# Nanobody contacts on a Hymenobacter DUF3891 protein

The site on this DUF3891 domain-containing protein from Hymenobacter intersperses nonpolar side chains with charged and polar ones across helices, strands and loops. A binder must cover the oily surface while accommodating groups that pay a price for leaving water. The binder here is a 124-residue nanobody (VHH).

Target sequence: MIVRATPSSFICIAQHEHAQVSGQLAEHWQLPYFEGVARRPEVLLAIQEHDRAWIPLDAEPLWNEQAQAPHSFLDYPPAARLQHYQQGITEVEQQAPYAGLLCSLHYTSFPELAKHPLGLQFLAIEAERQQRLKQELQLTDAAQTATLEFHKRLLRFADNLSLYLCLNEPGTSKAQEHPWYQAGIPFSDYFSFTHQQLVQVEWPTRHQMHIHPSPFADAFAVSLRYQELPKARLAAVGLGQCFAEAPVEELEVWVHSGQA

Starting nanobody: QVQLVESGGGSVQAGGSLRLSCAASGSTAGIFAVAWFRQAPGKGREGVAVIQLFPTYADAVKGRFTISQDNAKNTLYLQMNSLKPEDTAMYYCAASNGMPLFIDPLDPEGYDYWGQGTQVTVSS

Here is the predicted structure of the unmutated complex.
Amino acid sequence: MIVRATPSSFICIAQHEHAQVSGQLAEHWQLPYFEGVARRPEVLLAIQEHDRAWIPLDAEPLWNEQAQAPHSFLDYPPAARLQHYQQGITEVEQQAPYAGLLCSLHYTSFPELAKHPLGLQFLAIEAERQQRLKQELQLTDAAQTATLEFHKRLLRFADNLSLYLCLNEPGTSKAQEHPWYQAGIPFSDYFSFTHQQLVQVEWPTRHQMHIHPSPFADAFAVSLRYQELPKARLAAVGLGQCFAEAPVEELEVWVHSGQA
Amino acid sequence: QVQLVESGGGSVQAGGSLRLSCAASGSTAGIFAVAWFRQAPGKGREGVAVIQLFPTYADAVKGRFTISQDNAKNTLYLQMNSLKPEDTAMYYCAASNGMPLFIDPLDPEGYDYWGQGTQVTVSS
Repeated sequence: MIVRATPSSFICIAQHEHAQVSGQLAEHWQLPYFEGVARRPEVLLAIQEHDRAWIPLDAEPLWNEQAQAPHSFLDYPPAARLQHYQQGITEVEQQAPYAGLLCSLHYTSFPELAKHPLGLQFLAIEAERQQRLKQELQLTDAAQTATLEFHKRLLRFADNLSLYLCLNEPGTSKAQEHPWYQAGIPFSDYFSFTHQQLVQVEWPTRHQMHIHPSPFADAFAVSLRYQELPKARLAAVGLGQCFAEAPVEELEVWVHSGQA
Repeated sequence: QVQLVESGGGSVQAGGSLRLSCAASGSTAGIFAVAWFRQAPGKGREGVAVIQLFPTYADAVKGRFTISQDNAKNTLYLQMNSLKPEDTAMYYCAASNGMPLFIDPLDPEGYDYWGQGTQVTVSS
């Protein structure tokens, strides 16, 4: 669950809805900038499904007593989280082995995993999956390894750009946006279209976002589904009932290439 | 690559207030959590407050301390009110590189960058 607080409510975005936005963004990646285009359907599948592991967790959100908020994807209990990651990766692999491999590479990329016994166990299990899938898909030479890295980086970029939309108040100023993105989209300088500069994002109005440098050609819309949990209602009926009764709302955002 | 420098420490009588500052310089790309820790003489470092998505506080400081961040100045603050002698410690600013997967976000082992510390002394 992605959780953002307002003075009167929590804005809750299911991880799977965020993954759908990631997929919508990645669908507009220009083909001249898309390495390994023969794998494009599997790459897009990996991106749109990369957080499906969260579907059962986000259906029944947990209260974080320390933060006085719903548990977010950052502070969710790690044992349950990592167990569901393994199952979610398996489900994507069953749809397409290459997509499952990308999701596994994505979830094993967090440096903190190596700092905890549960993280080390997860890394070992997923290393075995990755080795098996690389053999089955015959991904053994340097060119295929470079293409796989590009697709992993594309997933990471789409994930981060979607998180920018989820973690900021719509129409946020550059000075007030979440600190994670104030220097630009993390790791985006990998792509050739950036000339080793971080991709910058501005969100000048509720419905209009600008990205520069951009891998996209024409302006397009993405749709973000969310639930608003009023703090007063949450206090009256608890998290479970407040979440179950909250209507799903939708935010449309137009993505423009170039400075605002 | 990020450098953290604390300031604002000093001596105050019980019931007083202090505001700590932590200036960040260098590349902040990939920093996902920022926090205040403290270490009393002869004790280990303990978490005081952290920002990821929301402020989180140790029970001992909840309601008295406020963590905040000025994004435009790359500065983390700790407003300390109603100070007690047991708040006497060296206070450290810390930052985590990458996404934390900790059960406890106040665990010092989850943090990669540390400041030199600033001393807070609360007299009775």

Numbering runs sequentially along each chain, without an antibody scheme. Nothing here is measured: the structures are predictions, and each mutation's effect is deduced from how a model scores the interface. Each round mutates the template, the best design up to that point.

Initially, the binder's CDR1 meets target W180 through F32. In CDR2, L53 lies against target L74 and L167, and F54 covers a patch built mainly from the target's strands. In CDR3, M99 contacts target F73, L74 and F110, while D112 forms a salt bridge with target K115.

## The tryptophan and the helical face

Round 1 combines I31V and F32I, and the variant is inferior by the score. In the template, binder I31 only grazes target W180, whereas F32 rests against it and makes a backbone hydrogen bond to it. The variant cannot be placed reliably, so its contacts are unknown. Losing an aromatic partner for the tryptophan is a plausible cause, but the two mutations are not separated.

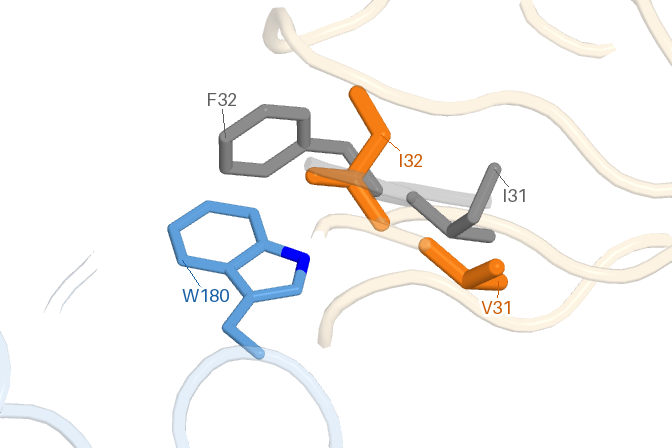
F32I and I31V near target W180, with old side chains in gray, new ones in orange and target residues in blue. The close-ups each come from a single predicted structure, whose polar contacts are dashed; the description keeps to bonds found in a majority of the models.

Round 2 introduces I103Y, which leaves the score essentially unchanged. This CDR3 isoleucine has no consistent contact with the target, and the tyrosine variant's placement is too uncertain to show whether the ring finds one. The template remains the starting design.

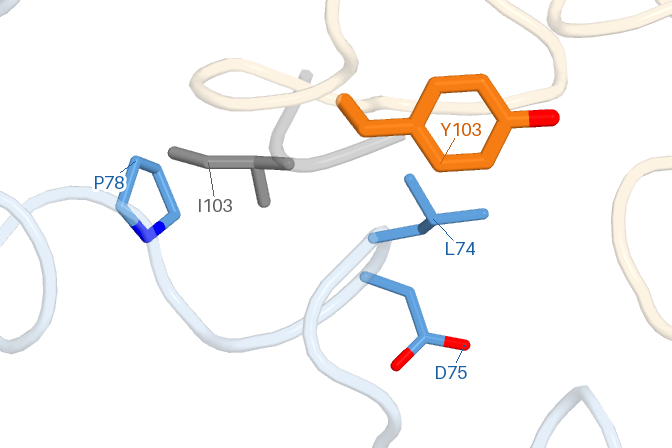
I103Y, laid onto the earlier design's pose, with target L74, D75 and P78.

In round 3, G98L with F102L is also neutral by the score. Binder G98 merely brushes target P111 and E112, while leucine settles against both and K115. At binder position 102, leucine adds target P78, L82 and L113 to the phenylalanine's H116 contact. Binder L101 gains a backbone hydrogen bond to target E112, but M99 leaves target F73. The broader contact brings no predicted benefit, and neither mutation is kept.

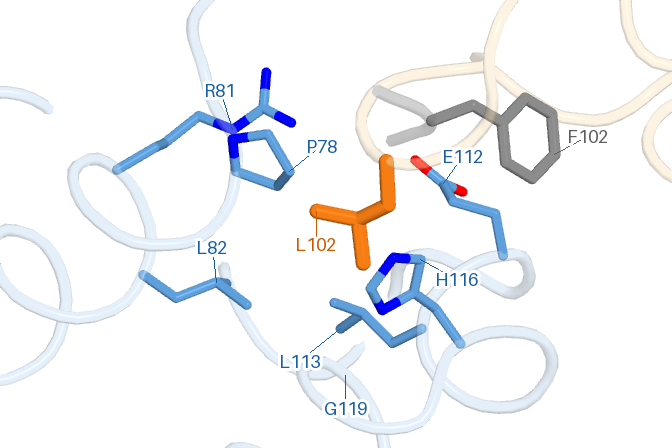
F102L among target P78, R81, L82, E112, L113 and H116.

## The strand patch and the loops around L74

Round 4 pairs A29L with F54L and is predicted to boost binding. Binder A29 scarcely reaches target L198, whereas leucine lies against target P186, a suitable nonpolar partner. Binder F54 covers target V3, R4, A5, F10 and A69, but the smaller leucine only skims this patch. Meanwhile, binder Q52 gains contact with target L74, and L53 with target F73. The gain may come from CDR1's longer reach, a resettled CDR2, or both. Both mutations enter the template.

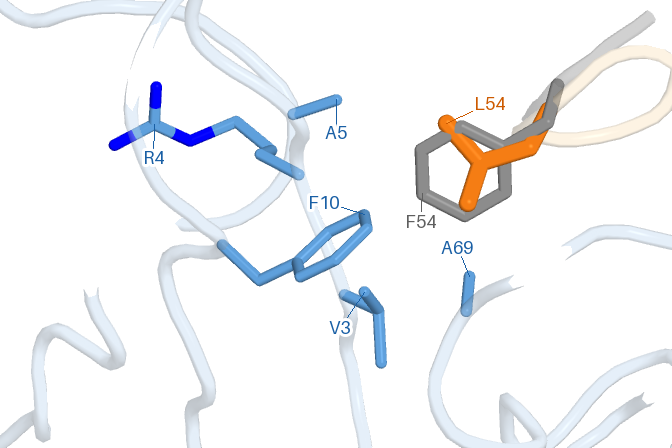
F54L beside target V3, R4, A5, F10 and A69.

Round 5 makes P100L alone, and the result is superior by the score. The binder's proline lightly touches target L74 and E112, and leucine only grazes L74, so direct contacts do not explain the gain. Replacing proline frees a backbone NH and relaxes a conformational constraint, which may help CDR3 fit. L100 is carried forward.

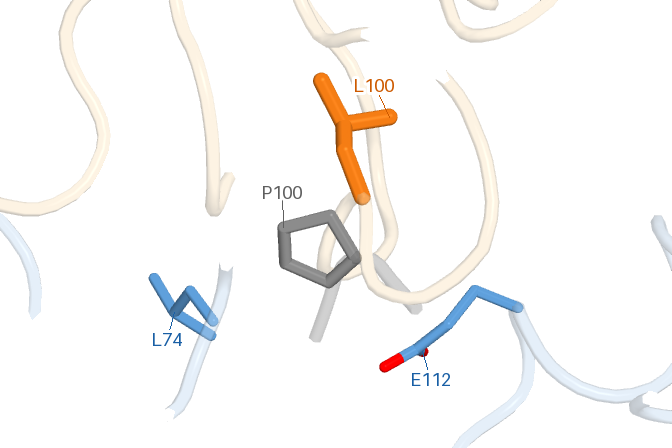
P100L near target L74 and E112.

Round 6 brings Q52R and G98Y, a pair predicted to boost binding. Binder R52 preserves the glutamine's contact with target L74 and its backbone hydrogen bond to target H178. It also hydrogen-bonds to the L74 backbone, as suits a long side chain tipped with donors. Binder Y98 lies against target P111, E112 and K115, where glycine only brushed E112.

Elsewhere, the backbones of binder L100 and F102 gain hydrogen bonds to target E112, and that of Y57 to target Q66, while binder L53 leaves target F73. The added polar bonds may underlie the gain, though neither mutation can be credited alone. The template takes both.

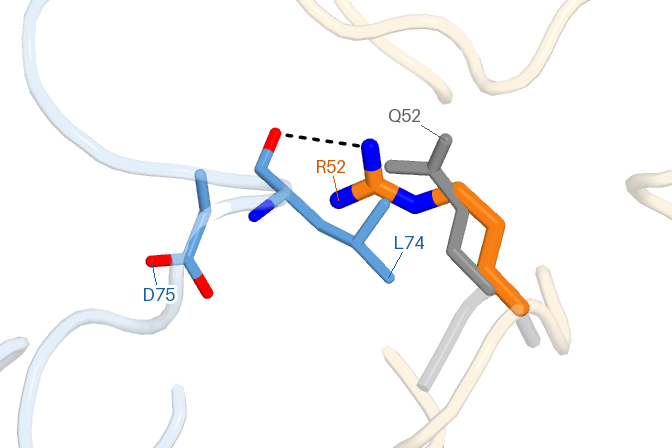
Q52R beside target L74 and D75.

With F32Y, round 7 yields a design that is superior by the score. Like phenylalanine, the binder's tyrosine rests against target W180 and keeps the backbone hydrogen bond, while binder Y98 loses target K115. No new contact accounts for the improvement, although a hydroxyl could suit a ring edge exposed to water. Y32 is retained.

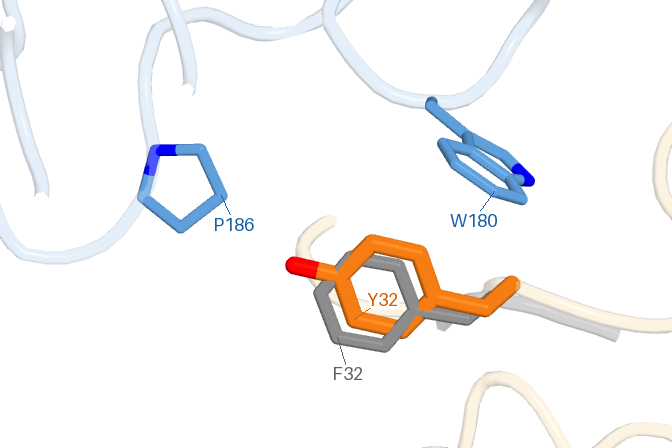
F32Y with target W180 and P186.

Round 8 combines T28I, L53V and N97K, and is predicted to boost binding. Binder I28 skims target P179, Q182 and A183, where threonine had no persistent contact. Binder V53 keeps the leucine's contacts with target L74 and L167, and exchanges H178 for R4 and W180. Neither asparagine nor lysine at binder position 97 holds a contact.

Binder L54 now lies against target R4, and framework N71 contacts target Q176 and hydrogen-bonds to its backbone. The shorter, branched valine may let CDR2 seat more closely, but its share of the gain is not isolated. All three mutations join the template.

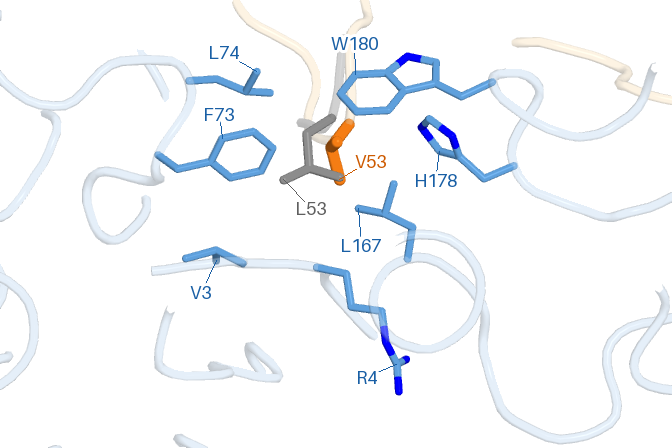
L53V among target R4, L74, L167, H178 and W180.

## CDR3 and CDR2 across the nonpolar surface

In round 9, L54M, L101S and F102M together are predicted to diminish binding. Binder M54 keeps the leucine's strand contacts and adds target A69. Binder S101 preserves backbone hydrogen bonds to target R81 and E112 and contact with L74, but loses the leucine's F73 and F110. Binder M102 gives up target R81 and F110, gaining H116 and a backbone hydrogen bond to E112.

Binder Y98 and M99 also gain contacts around target E112, but framework N71 and A72 lose hydrogen bonds to target Q176 and A175, respectively. Reduced cover of the target's aromatic rings and a looser framework contact are both plausible causes. The template stands.

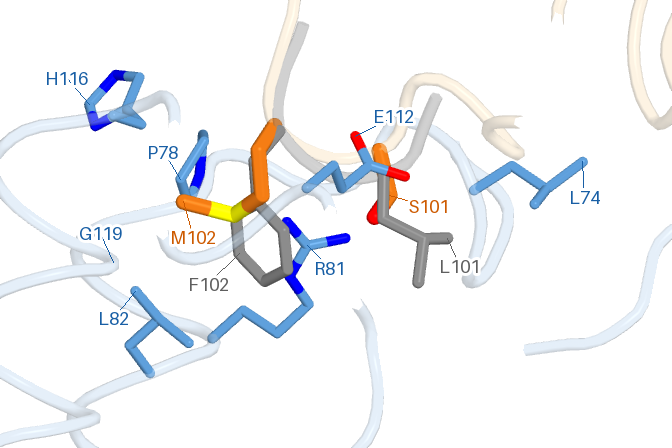
F102M and L101S with target L74, P78, R81, L82, E112 and H116.

Round 10 tests Y32I, M99F and I103R, giving a variant inferior by the score. Binder I32 retains the tyrosine's contact and backbone hydrogen bond with target W180. Binder F99 keeps the methionine's contacts with target L74 and W180, adding F110 and a backbone hydrogen bond to E112. Despite its complementary charge, binder R103 loses the isoleucine's contact with target E112.

Binder L29, L101 and F102 also part from target P186, F73 and R81, respectively. Both variants with isoleucine at position 32 fare poorly, hinting at a preference for a ring, but both carry other mutations. This set is discarded.

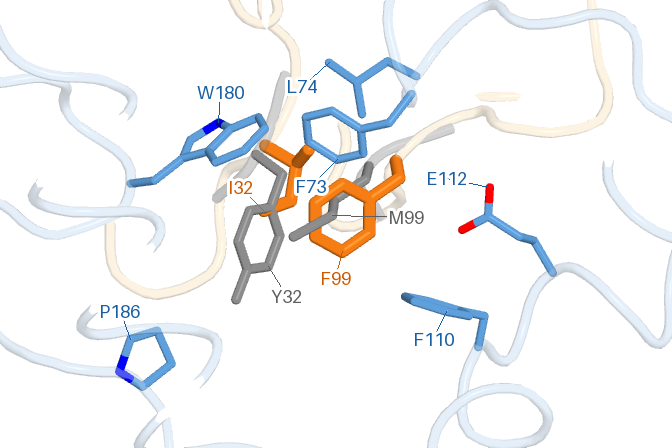
M99F and Y32I with target F73, L74, F110, E112, W180 and P186.

P55A, in round 11, makes no appreciable difference to the score. Proline and alanine at this CDR2 position both just brush target A67, although binder F102 loses target P78 in the variant. The proline ring appears unimportant here, and the template keeps it by default.

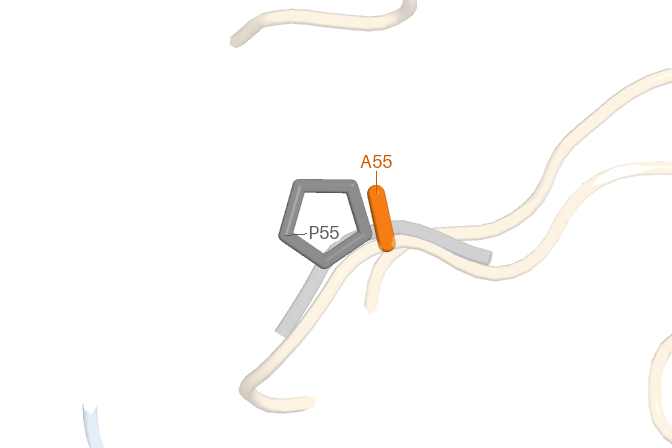
P55A, with no target residue near enough to be drawn.

Round 12 makes V53G, which is predicted to diminish binding. The binder's valine sits among target R4, L74, L167 and W180, while glycine hardly reaches even L74. Binder R52 loses its backbone hydrogen bond to target H178, L54 leaves target V3, and L29 leaves target P186. Removing the side chain probably leaves a cavity and loosens CDR2, so V53 stays.

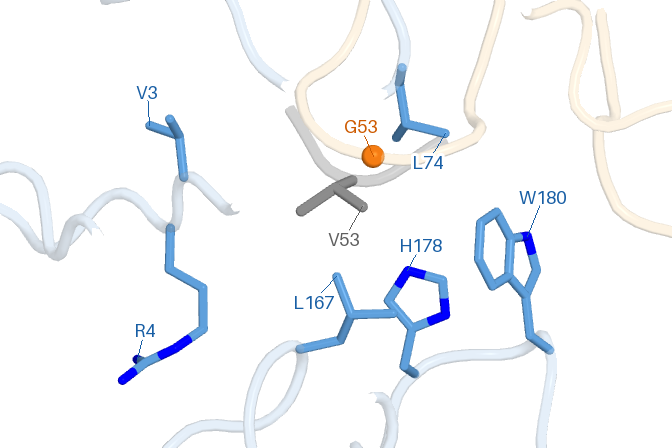
V53G among target V3, R4, L74, L167, H178 and W180.

## The CDR1 rim and the target's phenylalanines

Round 13 tests I31V alone, and the score is about level with the template's. Both binder side chains only graze target W180, and binder F102 loses target P78. This tolerance points toward F32I as the liability in round 1, although the template has since changed. I31 remains.

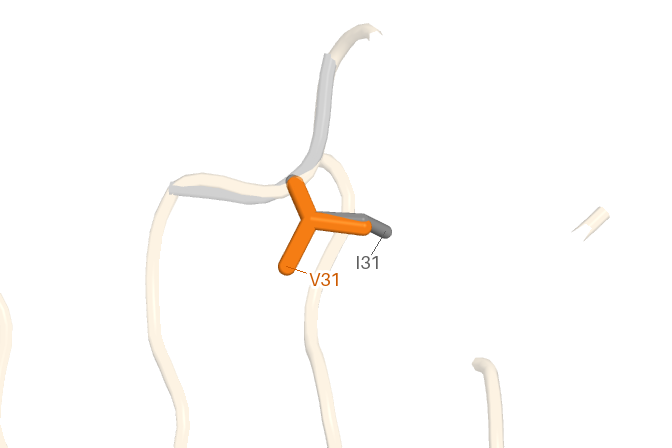
I31V, with no target residue within drawing distance.

In round 14, L101Q has no clear effect on predicted binding. Binder Q101 keeps contact with target L74 and both backbone hydrogen bonds, to target R81 and E112, but loses F73 and F110. Binder F102 again leaves target P78. Since serine gives up the same aromatic contacts, their loss alone is unlikely to explain round 9. The backbone bonds may matter more here, and the template is unchanged.

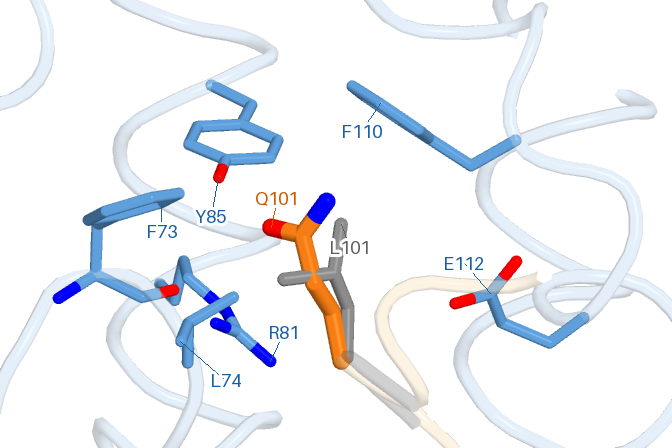
L101Q with target F73, L74, R81, Y85, F110 and E112.

Round 15 pairs L29P with Y98L and comes out comparable by the score. Binder L29 lies against target A183, P186 and L198, whereas proline only skims A183. Binder L98 keeps the tyrosine's contact with target P111 and adds E112. Binder Q69 gains target P179 and F102 a backbone hydrogen bond to target E112, while L54 loses target V3 and N71 loses target Q176. These changes may offset one another or simply matter little. Neither mutation is adopted.

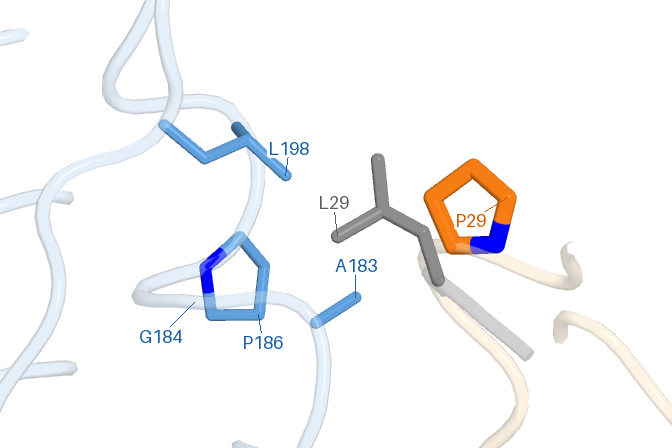
L29P with target A183, G184, P186 and L198.

## The interface as a whole

The best design is the template from round 8, carrying T28I, A29L, F32Y, Q52R, L53V, F54L, N97K, G98Y and P100L. It is far superior to the start by the score, and its interface is predicted with confidence.

Best design: QVQLVESGGGSVQAGGSLRLSCAASGSILGIYAVAWFRQAPGKGREGVAVIRVLPTYADAVKGRFTISQDNAKNTLYLQMNSLKPEDTAMYYCAASKYMLLFIDPLDPEGYDYWGQGTQVTVSS

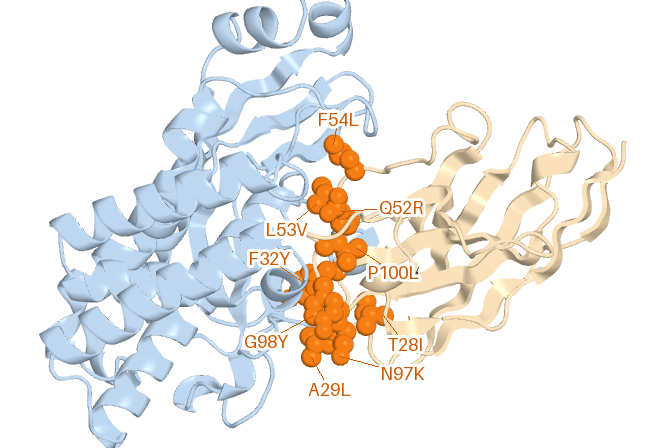
The whole final complex, with the target in pale blue, the binder in pale orange and side chains that differ from the start as orange spheres.

The predictions favor a compact nonpolar side chain such as valine at binder position 53, between target L74, L167 and W180, and an aromatic ring, preferably tyrosine, at position 32 against W180. They also prefer leucine to proline at position 100. Mutations tested only in combination support binder R52 bonding to the target's L74 backbone, L54 on the strand patch, L29 near target P186 and Y98 against target P111, although the last two seem replaceable.

The favored model also has binder M99 against target L74 and W180, and F102 across the target's helical face. Hydrogen bonds run from the CDR3 backbone to target R81 and E112, and from framework N71 and A72 to the backbone of target residues 175–177. Binder positions 31, 55 and 101 tolerate the single substitutions tried.

The predictions argue most directly against emptying position 53, and more tentatively against isoleucine at 32 or the combined mutation of 54, 101 and 102. Additional contacts, or an opposite charge placed near target E112, do not by themselves ensure stronger predicted binding.